Antibody variants against a Pseudomonas TraR/DksA family regulator

The target was a TraR/DksA family transcriptional regulator from Pseudomonas.

Target sequence: MTPQQLIDQPDDQYMGPEQTSFFRDLLLSQRRDAIARIETLRGDMAGLEKAADEVDVALNEQERQGLLSGIDRENQNLRDIKLALDAIDSDEYGWCAETGEKIGLPRLLSNPRSLLTVEAKQRRETQARHQRAA

Starting antibody Fv, numbered sequentially along its heavy (H:) and light (L:) chains: VH: QVQLVQSGAEVKKPGASVKVSCKASGYLFVLMDFNWVRQAPRQGLEWMGMISPLDGETRYAQKFKDRVTMTRDTSTSTVYMELSSLRSEDTAVYYCARIVKLSPTRPDGRYWGQGTLVTVSS VL: DIVMTQTPLSLSVTPGQPASISCRSSESLVHKDGGNDLYWYLHKPGQPPQLLIYLASYRASGVPDRFSGSGSGTDFTLKISRVEAEDVGVYYCMQLLQVPLTFGGGTKVEIK

Co-folded model of the target and the binder:
Amino acid sequence: MTPQQLIDQPDDQYMGPEQTSFFRDLLLSQRRDAIARIETLRGDMAGLEKAADEVDVALNEQERQGLLSGIDRENQNLRDIKLALDAIDSDEYGWCAETGEKIGLPRLLSNPRSLLTVEAKQRRETQARHQRAA
Amino acid sequence: QVQLVQSGAEVKKPGASVKVSCKASGYLFVLMDFNWVRQAPRQGLEWMGMISPLDGETRYAQKFKDRVTMTRDTSTSTVYMELSSLRSEDTAVYYCARIVKLSPTRPDGRYWGQGTLVTVSS
Amino acid sequence: DIVMTQTPLSLSVTPGQPASISCRSSESLVHKDGGNDLYWYLHKPGQPPQLLIYLASYRASGVPDRFSGSGSGTDFTLKISRVEAEDVGVYYCMQLLQVPLTFGGGTKVEIK
Repeated sequence: MTPQQLIDQPDDQYMGPEQTSFFRDLLLSQRRDAIARIETLRGDMAGLEKAADEVDVALNEQERQGLLSGIDRENQNLRDIKLALDAIDSDEYGWCAETGEKIGLPRLLSNPRSLLTVEAKQRRETQARHQRAA
Repeated sequence: QVQLVQSGAEVKKPGASVKVSCKASGYLFVLMDFNWVRQAPRQGLEWMGMISPLDGETRYAQKFKDRVTMTRDTSTSTVYMELSSLRSEDTAVYYCARIVKLSPTRPDGRYWGQGTLVTVSS
Repeated sequence: DIVMTQTPLSLSVTPGQPASISCRSSESLVHKDGGNDLYWYLHKPGQPPQLLIYLASYRASGVPDRFSGSGSGTDFTLKISRVEAEDVGVYYCMQLLQVPLTFGGGTKVEIK
């Protein structure tokens, strides 16, 4: 099934079995890719540890922190993927966790880990800026 | 299926604080936004604020923002509403609720706790 | 904030007769999807609020067909075609279009 065929389905089929199966497969693919990226980053860290001397230790620590940041990002992606898959299993996927509105197929196709509409996400980001400024 | 069970009634003196709990029975606690609504005697329903267990973000009604704190504990599937500097007009039944937009394609999904009576008296 | 104004404040109705409750919002409640983000609740003592009508005109599950909602934009009406003893309580309109969520002041319905 192509993304366009998915979007062309009638609205009353929103998050029916065909659509949820499509997004489950997409999320599982993203999970596999995130795991592979973490394995690559951990391998790069192991390479740094073998090159240690006093000068190399300082340069290696800077690069090591960058690799750890990358691993942290991918682990966050994995947590988000797990929540999305759990939402599929509980028939909650595709509706905004804050408002209950449809997230919509275009947003889910571009970011299948989304648990909020664009509007709800933007509102939270605006609220966070006001709370920090106060 | 989903149940919201609140803590029991409380009696408090003016100036004290109260902390009401709301435990969600069910799966996917982190996907439920929780609202707190109160009903004082001879007054209408009043929205106090909401919390998302997903990220802990809160939004408070202007009237309560300086006195209310909402928190969550994902390990126990419980949200809390704490109201400080209590006054006699804070005597009310306090409800936790999931209040989401409904539609013909999703006509259900709202849930209410049983309510918690908080009495503020000398 | 969206202000919700209900009229009347109370109704005393002969059993079997119709009742009508008005709700007016200070701003349009039309959501970008075209629906009116207006809801009707019945609140009875000792119980949580019970949803009657969603999106101005759809009956919630289990709600008798004597309840109907209508209106759009800023003016909304709840009608009870034949008031029964179990319909006694305080009726509230509520908007969900924007935070803060706001309720009307309530309409107390009694049987005389």

All structures and effects on binding described here were predicted by computer, and none was measured.

1. The first variant carried L:K32H, which exchanged a lysine in CDR-L1 for histidine. The starting design could not be placed reliably on the target, so L:Lys32 had no partners that could be named. The variant scored below the start, which remained the working design. Its placement was also uncertain, leaving no contacts to explain the result. Histidine is shorter than lysine and mostly neutral, so lost reach or lost charge may have mattered.

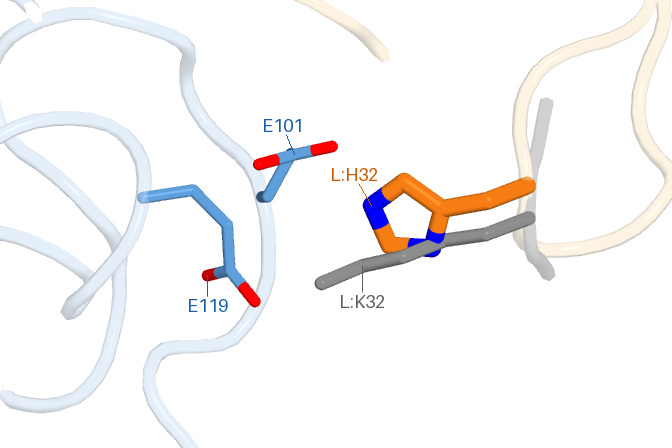
The L:K32H edit, with the old side chain in gray, the new one in orange, and target residues Glu101 and Glu119 in blue. The close-ups each come from a single predicted structure, whose polar contacts are dashed; the text counts only contacts that most of the models share.

2. H:R98L put leucine at the base of CDR-H3, replacing an arginine whose contacts were likewise unknown. The predicted effect was negative, and the edit was dropped. No dependable binding geometry emerged. Leucine cannot form arginine's salt bridges or side-chain hydrogen bonds, which might have served either the interface or the shape of the loop.

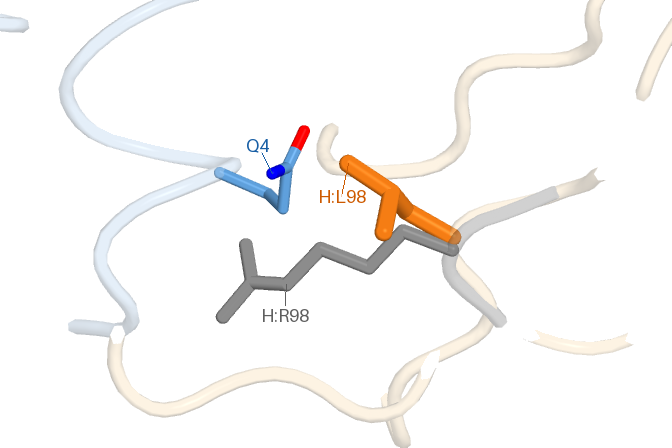
H:R98L with target Gln4, the previous binder superimposed on the variant's pose.

3. Further along CDR-H3, H:R106S replaced another arginine, also without assignable partners, with a small polar serine. This edit was predicted to be damaging and was not kept. The complex remained too uncertain to interpret, although one plausible reading is that the position needed a long, positively charged side chain.

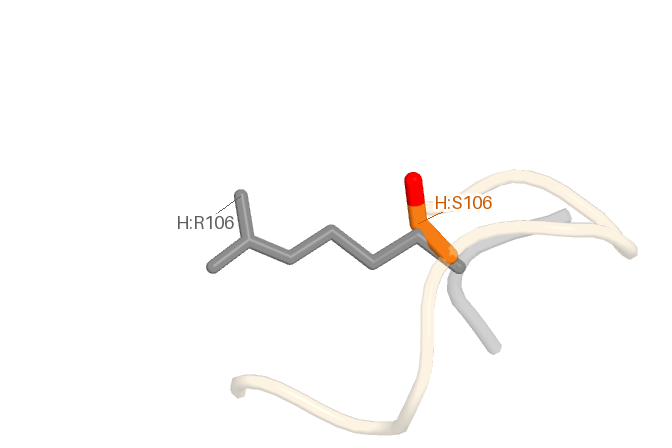
H:R106S, with the previous binder overlaid on the variant's pose and no target residue near enough to draw.

4. In CDR-H1, H:L31V traded leucine for the shorter, beta-branched valine. What H:Leu31 touched in the starting design could not be established. The variant scored below the working design, so leucine stayed. Valine's contacts were no clearer, but because both residues are hydrophobic, size or shape was the likelier cause.

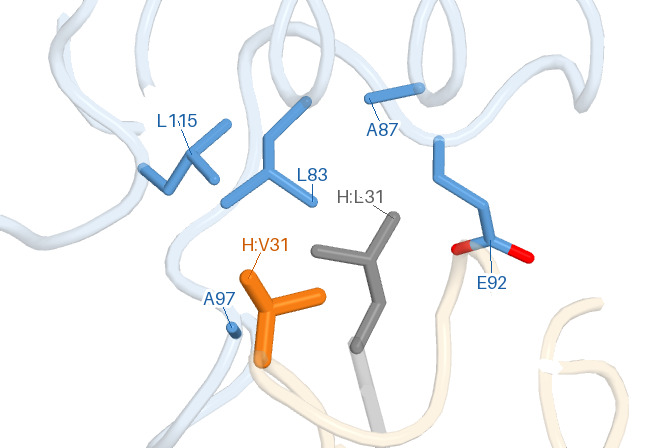
H:L31V shown with target residues Leu83, Ala87, Glu92, Ala97 and Leu115.

5. H:R106Y placed a bulky aromatic tyrosine at the site of H:Arg106, whose partners were still undefined. The predicted effect was negative, and the starting sequence was retained. Again the antibody had no trustworthy position on the target. With neither a small nor a large neutral residue standing in for arginine, charge seemed more important here than bulk.

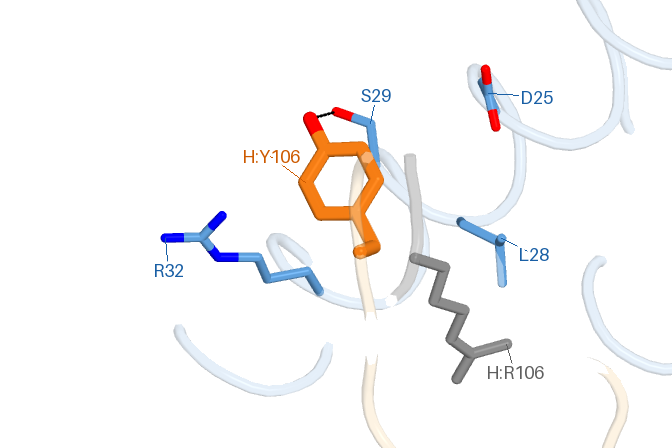
H:R106Y with target Asp25, Leu28, Ser29 and Arg32, the previous binder superimposed on the variant's pose.

6. H:G109K added a long, positively charged side chain to CDR-H3, where the original glycine had no contacts that could be assigned. The modelled interface improved, and this variant became the working design. The antibody now adopted a well-defined pose, in which H:Lys109 formed a salt bridge with target Glu92 and a hydrogen bond to the backbone of target Ser90. Here a target helix gives way to an acidic loop. Lysine probably suited the spot because its amino group could engage a carboxylate and a backbone carbonyl together, helping to anchor the antibody.

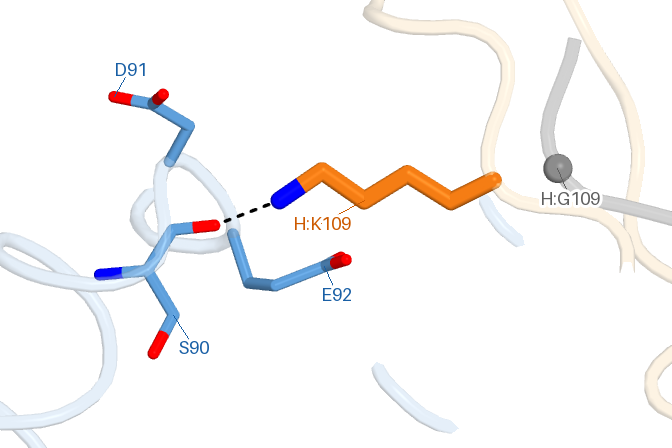
H:G109K alongside target residues Ser90, Asp91 and Glu92.

7. H:K109H substituted histidine for the lysine that bonded to target Glu92 and the Ser90 backbone. The modelled interface deteriorated sharply, and lysine was kept. With histidine, the antibody could no longer be placed with confidence. Like glycine, histidine presumably lacked the reach and dependable positive charge needed to hold this part of the target.

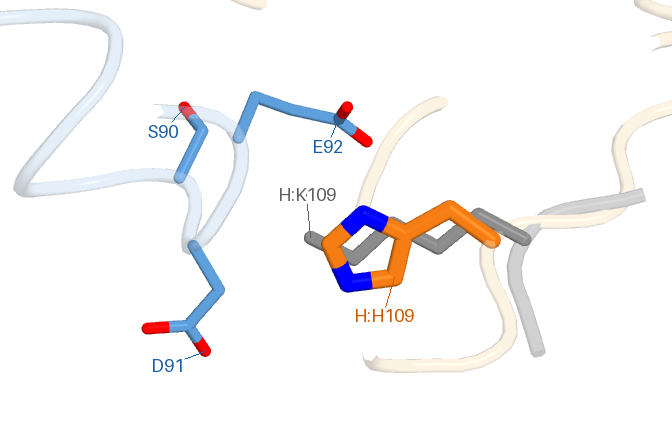
H:K109H alongside target residues Ser90, Asp91 and Glu92.

8. H:L31F enlarged a leucine that, in the working design, rested against target Ala87 and Leu115. The edit was predicted to be tolerated, with no clear gain, and was not carried forward. Phenylalanine kept both contacts and also reached target Leu83, Asp86 and Glu92. Elsewhere, H:Glu57 gained a salt bridge with target Arg124 but came close to the like charge of target Glu98. The patch apparently had room for a larger hydrophobic residue, though the added packing, partly against acidic residues, brought no net benefit.

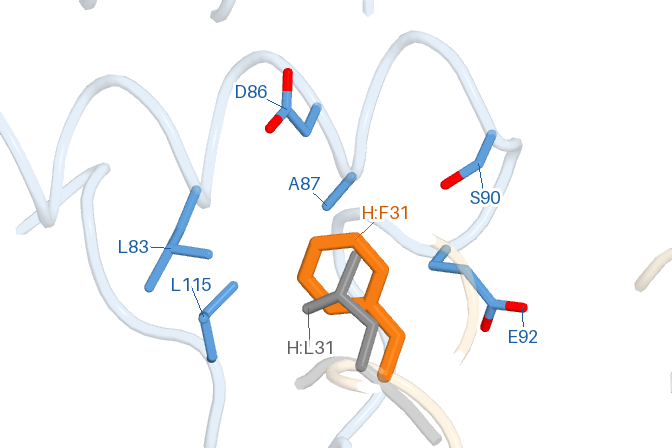
H:L31F among target residues Leu83, Asp86, Ala87, Ser90, Glu92 and Leu115.

9. H:R106M replaced arginine with methionine, which is also long and flexible but uncharged. In the working design, H:Arg106 formed a salt bridge with target Glu92, lay against Trp95 and donated a hydrogen bond to the backbone of Gly100. The variant scored far below the working design and was set aside. It also lost the well-defined pose. Methionine could in principle pack against tryptophan, so this result, together with those for serine and tyrosine, suggested that arginine's charged, hydrogen-bonding tip was the important part.

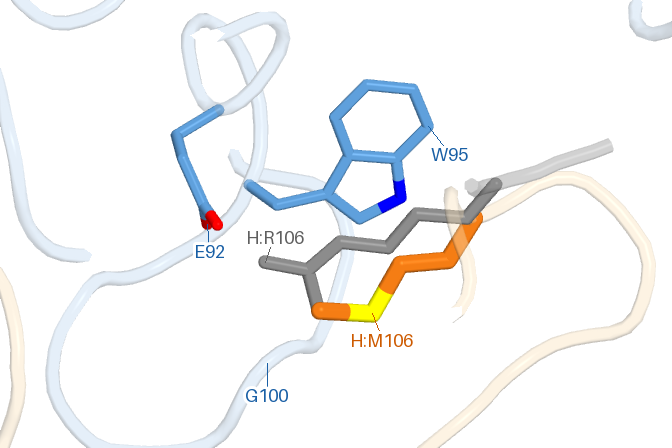
H:R106M shown with target residues Glu92, Trp95 and Gly100.

10. H:L31R introduced a positive charge where leucine contacted target Ala87 and Leu115, near the acidic Asp86 and Glu92. The edit was predicted to be severely damaging, and the working design stayed as it was. No reliable pose remained from which to read arginine's contacts. A likely explanation is the cost of burying a charge against a nonpolar patch, even with acids nearby. The valine and phenylalanine results also fitted a preference for a hydrophobic residue at least as large as leucine.

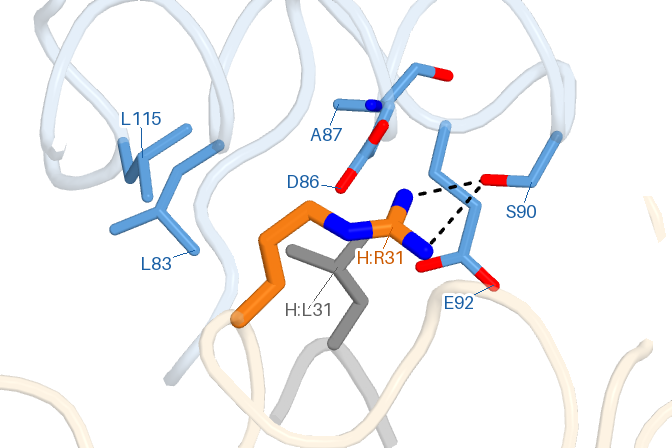
H:L31R among target residues Leu83, Asp86, Ala87, Ser90, Glu92 and Leu115.

11. In CDR-H2, H:E57Y put tyrosine in place of a glutamate that leaned on target Arg124. The predicted effect was strongly positive, and the edit joined H:G109K in the working design. H:Tyr57 packed against target Glu98, Arg123, Arg124 and Gln127, while H:Arg59 lost its packing against Arg123. An aromatic ring offers a broad face to the long side chains of arginine and glutamine, which may explain its fit on such a polar surface. Removing a negative charge from the neighbourhood of target Glu98 may also have helped.

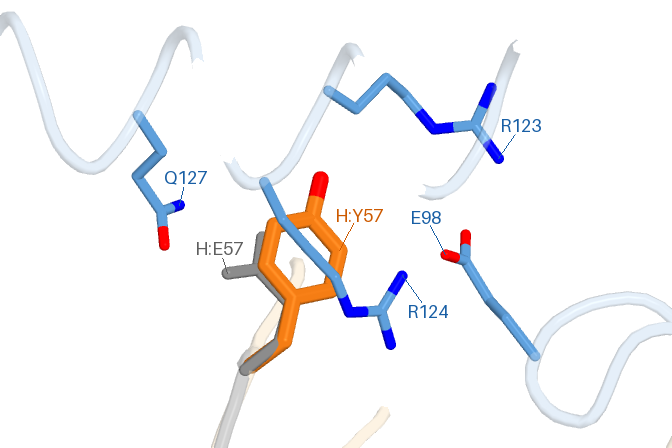
H:E57Y with target residues Glu98, Arg123, Arg124 and Gln127.

12. H:D33K reversed the charge of a CDR-H1 aspartate that only grazed target Ala97 and Glu98. The modelled interface deteriorated, so aspartate was retained. The lysine did pack against target Glu98 and hydrogen-bond to its backbone, but the salt bridge between H:Arg59 and that same glutamate disappeared. The new residue may have competed for a partner that was already engaged, costing more than it contributed.

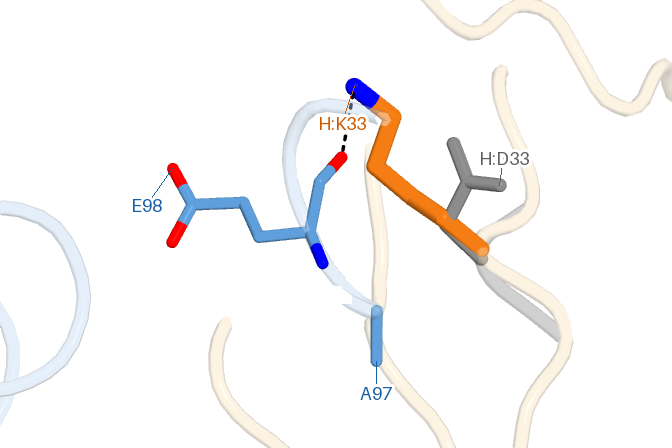
H:D33K beside target residues Ala97 and Glu98.

13. H:S52L exchanged a CDR-H2 serine, which was hydrogen-bonded to target Arg124, for leucine. The variant scored above the working design and took its place. H:Leu52 settled against target Ala97 and Glu98. The serine's hydrogen bond was gone, as was the packing of H:Leu54 against target Leu116 and of H:Ser103 against target Trp95. Covering the target loop with a larger nonpolar side chain probably outweighed those losses, since a hydrogen bond that water can replace is often worth little.

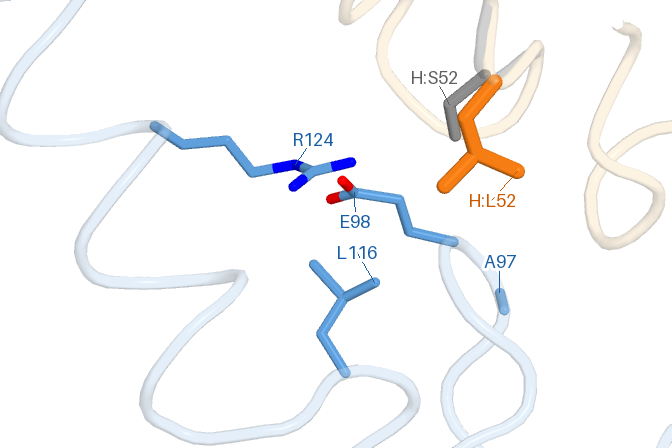
H:S52L with target residues Ala97, Glu98, Leu116 and Arg124.

14. H:S103M placed methionine in CDR-H3 at a serine that now had no consistent contact with the target. The predicted effect was about neutral, and the edit was not adopted. Methionine reached target Trp95 and packed against it. That contact may have been too peripheral to repay the cost of ordering a flexible side chain.

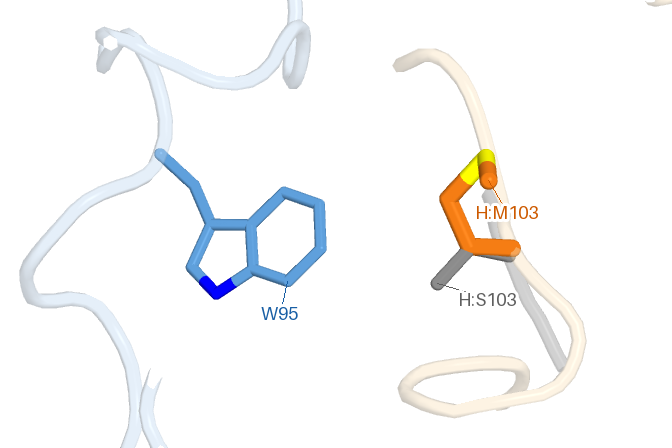
H:S103M beside target residue Trp95.

The best design overall was variant 13, which combined H:G109K, H:E57Y and H:S52L with an unchanged light chain. It scored far above the start, and its interface was predicted with confidence.

Final sequence: VH: QVQLVQSGAEVKKPGASVKVSCKASGYLFVLMDFNWVRQAPRQGLEWMGMILPLDGYTRYAQKFKDRVTMTRDTSTSTVYMELSSLRSEDTAVYYCARIVKLSPTRPDKRYWGQGTLVTVSS VL: DIVMTQTPLSLSVTPGQPASISCRSSESLVHKDGGNDLYWYLHKPGQPPQLLIYLASYRASGVPDRFSGSGSGTDFTLKISRVEAEDVGVYYCMQLLQVPLTFGGGTKVEIK

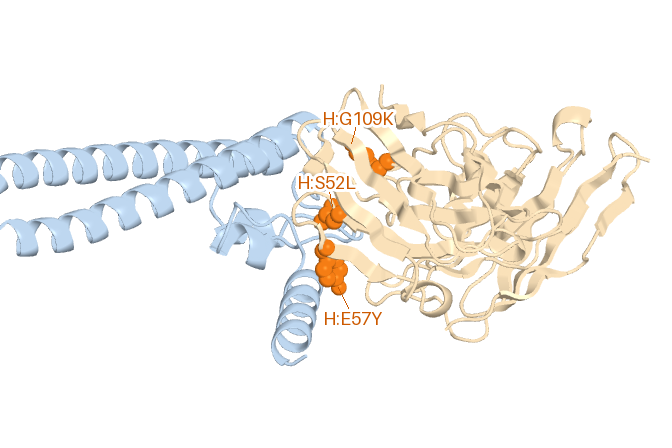
The whole final complex, with the target in pale blue, the binder in pale orange and the side chains that differ from the start as orange spheres.

Against this target, the predictions favored long, positively charged side chains around target Glu92. H:Arg98, H:Arg106 and H:Lys109 all formed salt bridges with it in the final model, and H:Tyr27 added a hydrogen bond. Every replacement tried for those basic residues was predicted to be damaging. So was histidine in place of L:Lys32, which paired with target Glu119 in the final complex.

The predictions also favored substantial packing residues: tyrosine at H:57 against target Glu98, Arg123, Arg124 and Gln127, leucine at H:52 over Ala97 and Glu98, and leucine or phenylalanine at H:31 by Ala87. Supporting contacts, not tested by edits of their own, included salt bridges from H:Asp55 to target Arg124 and from H:Arg59 to target Glu98, with H:Val100, H:Lys101 and L:His31 lining the target loop from Thr99 to Glu101.

The changes to avoid, by these predictions, were removing the positive charges facing target Glu92 and Glu119, putting a smaller or positively charged residue at H:31, and adding a lysine at H:33. Extra contacts alone were not enough: the favored side chains suited the local chemistry and left the existing salt bridges intact.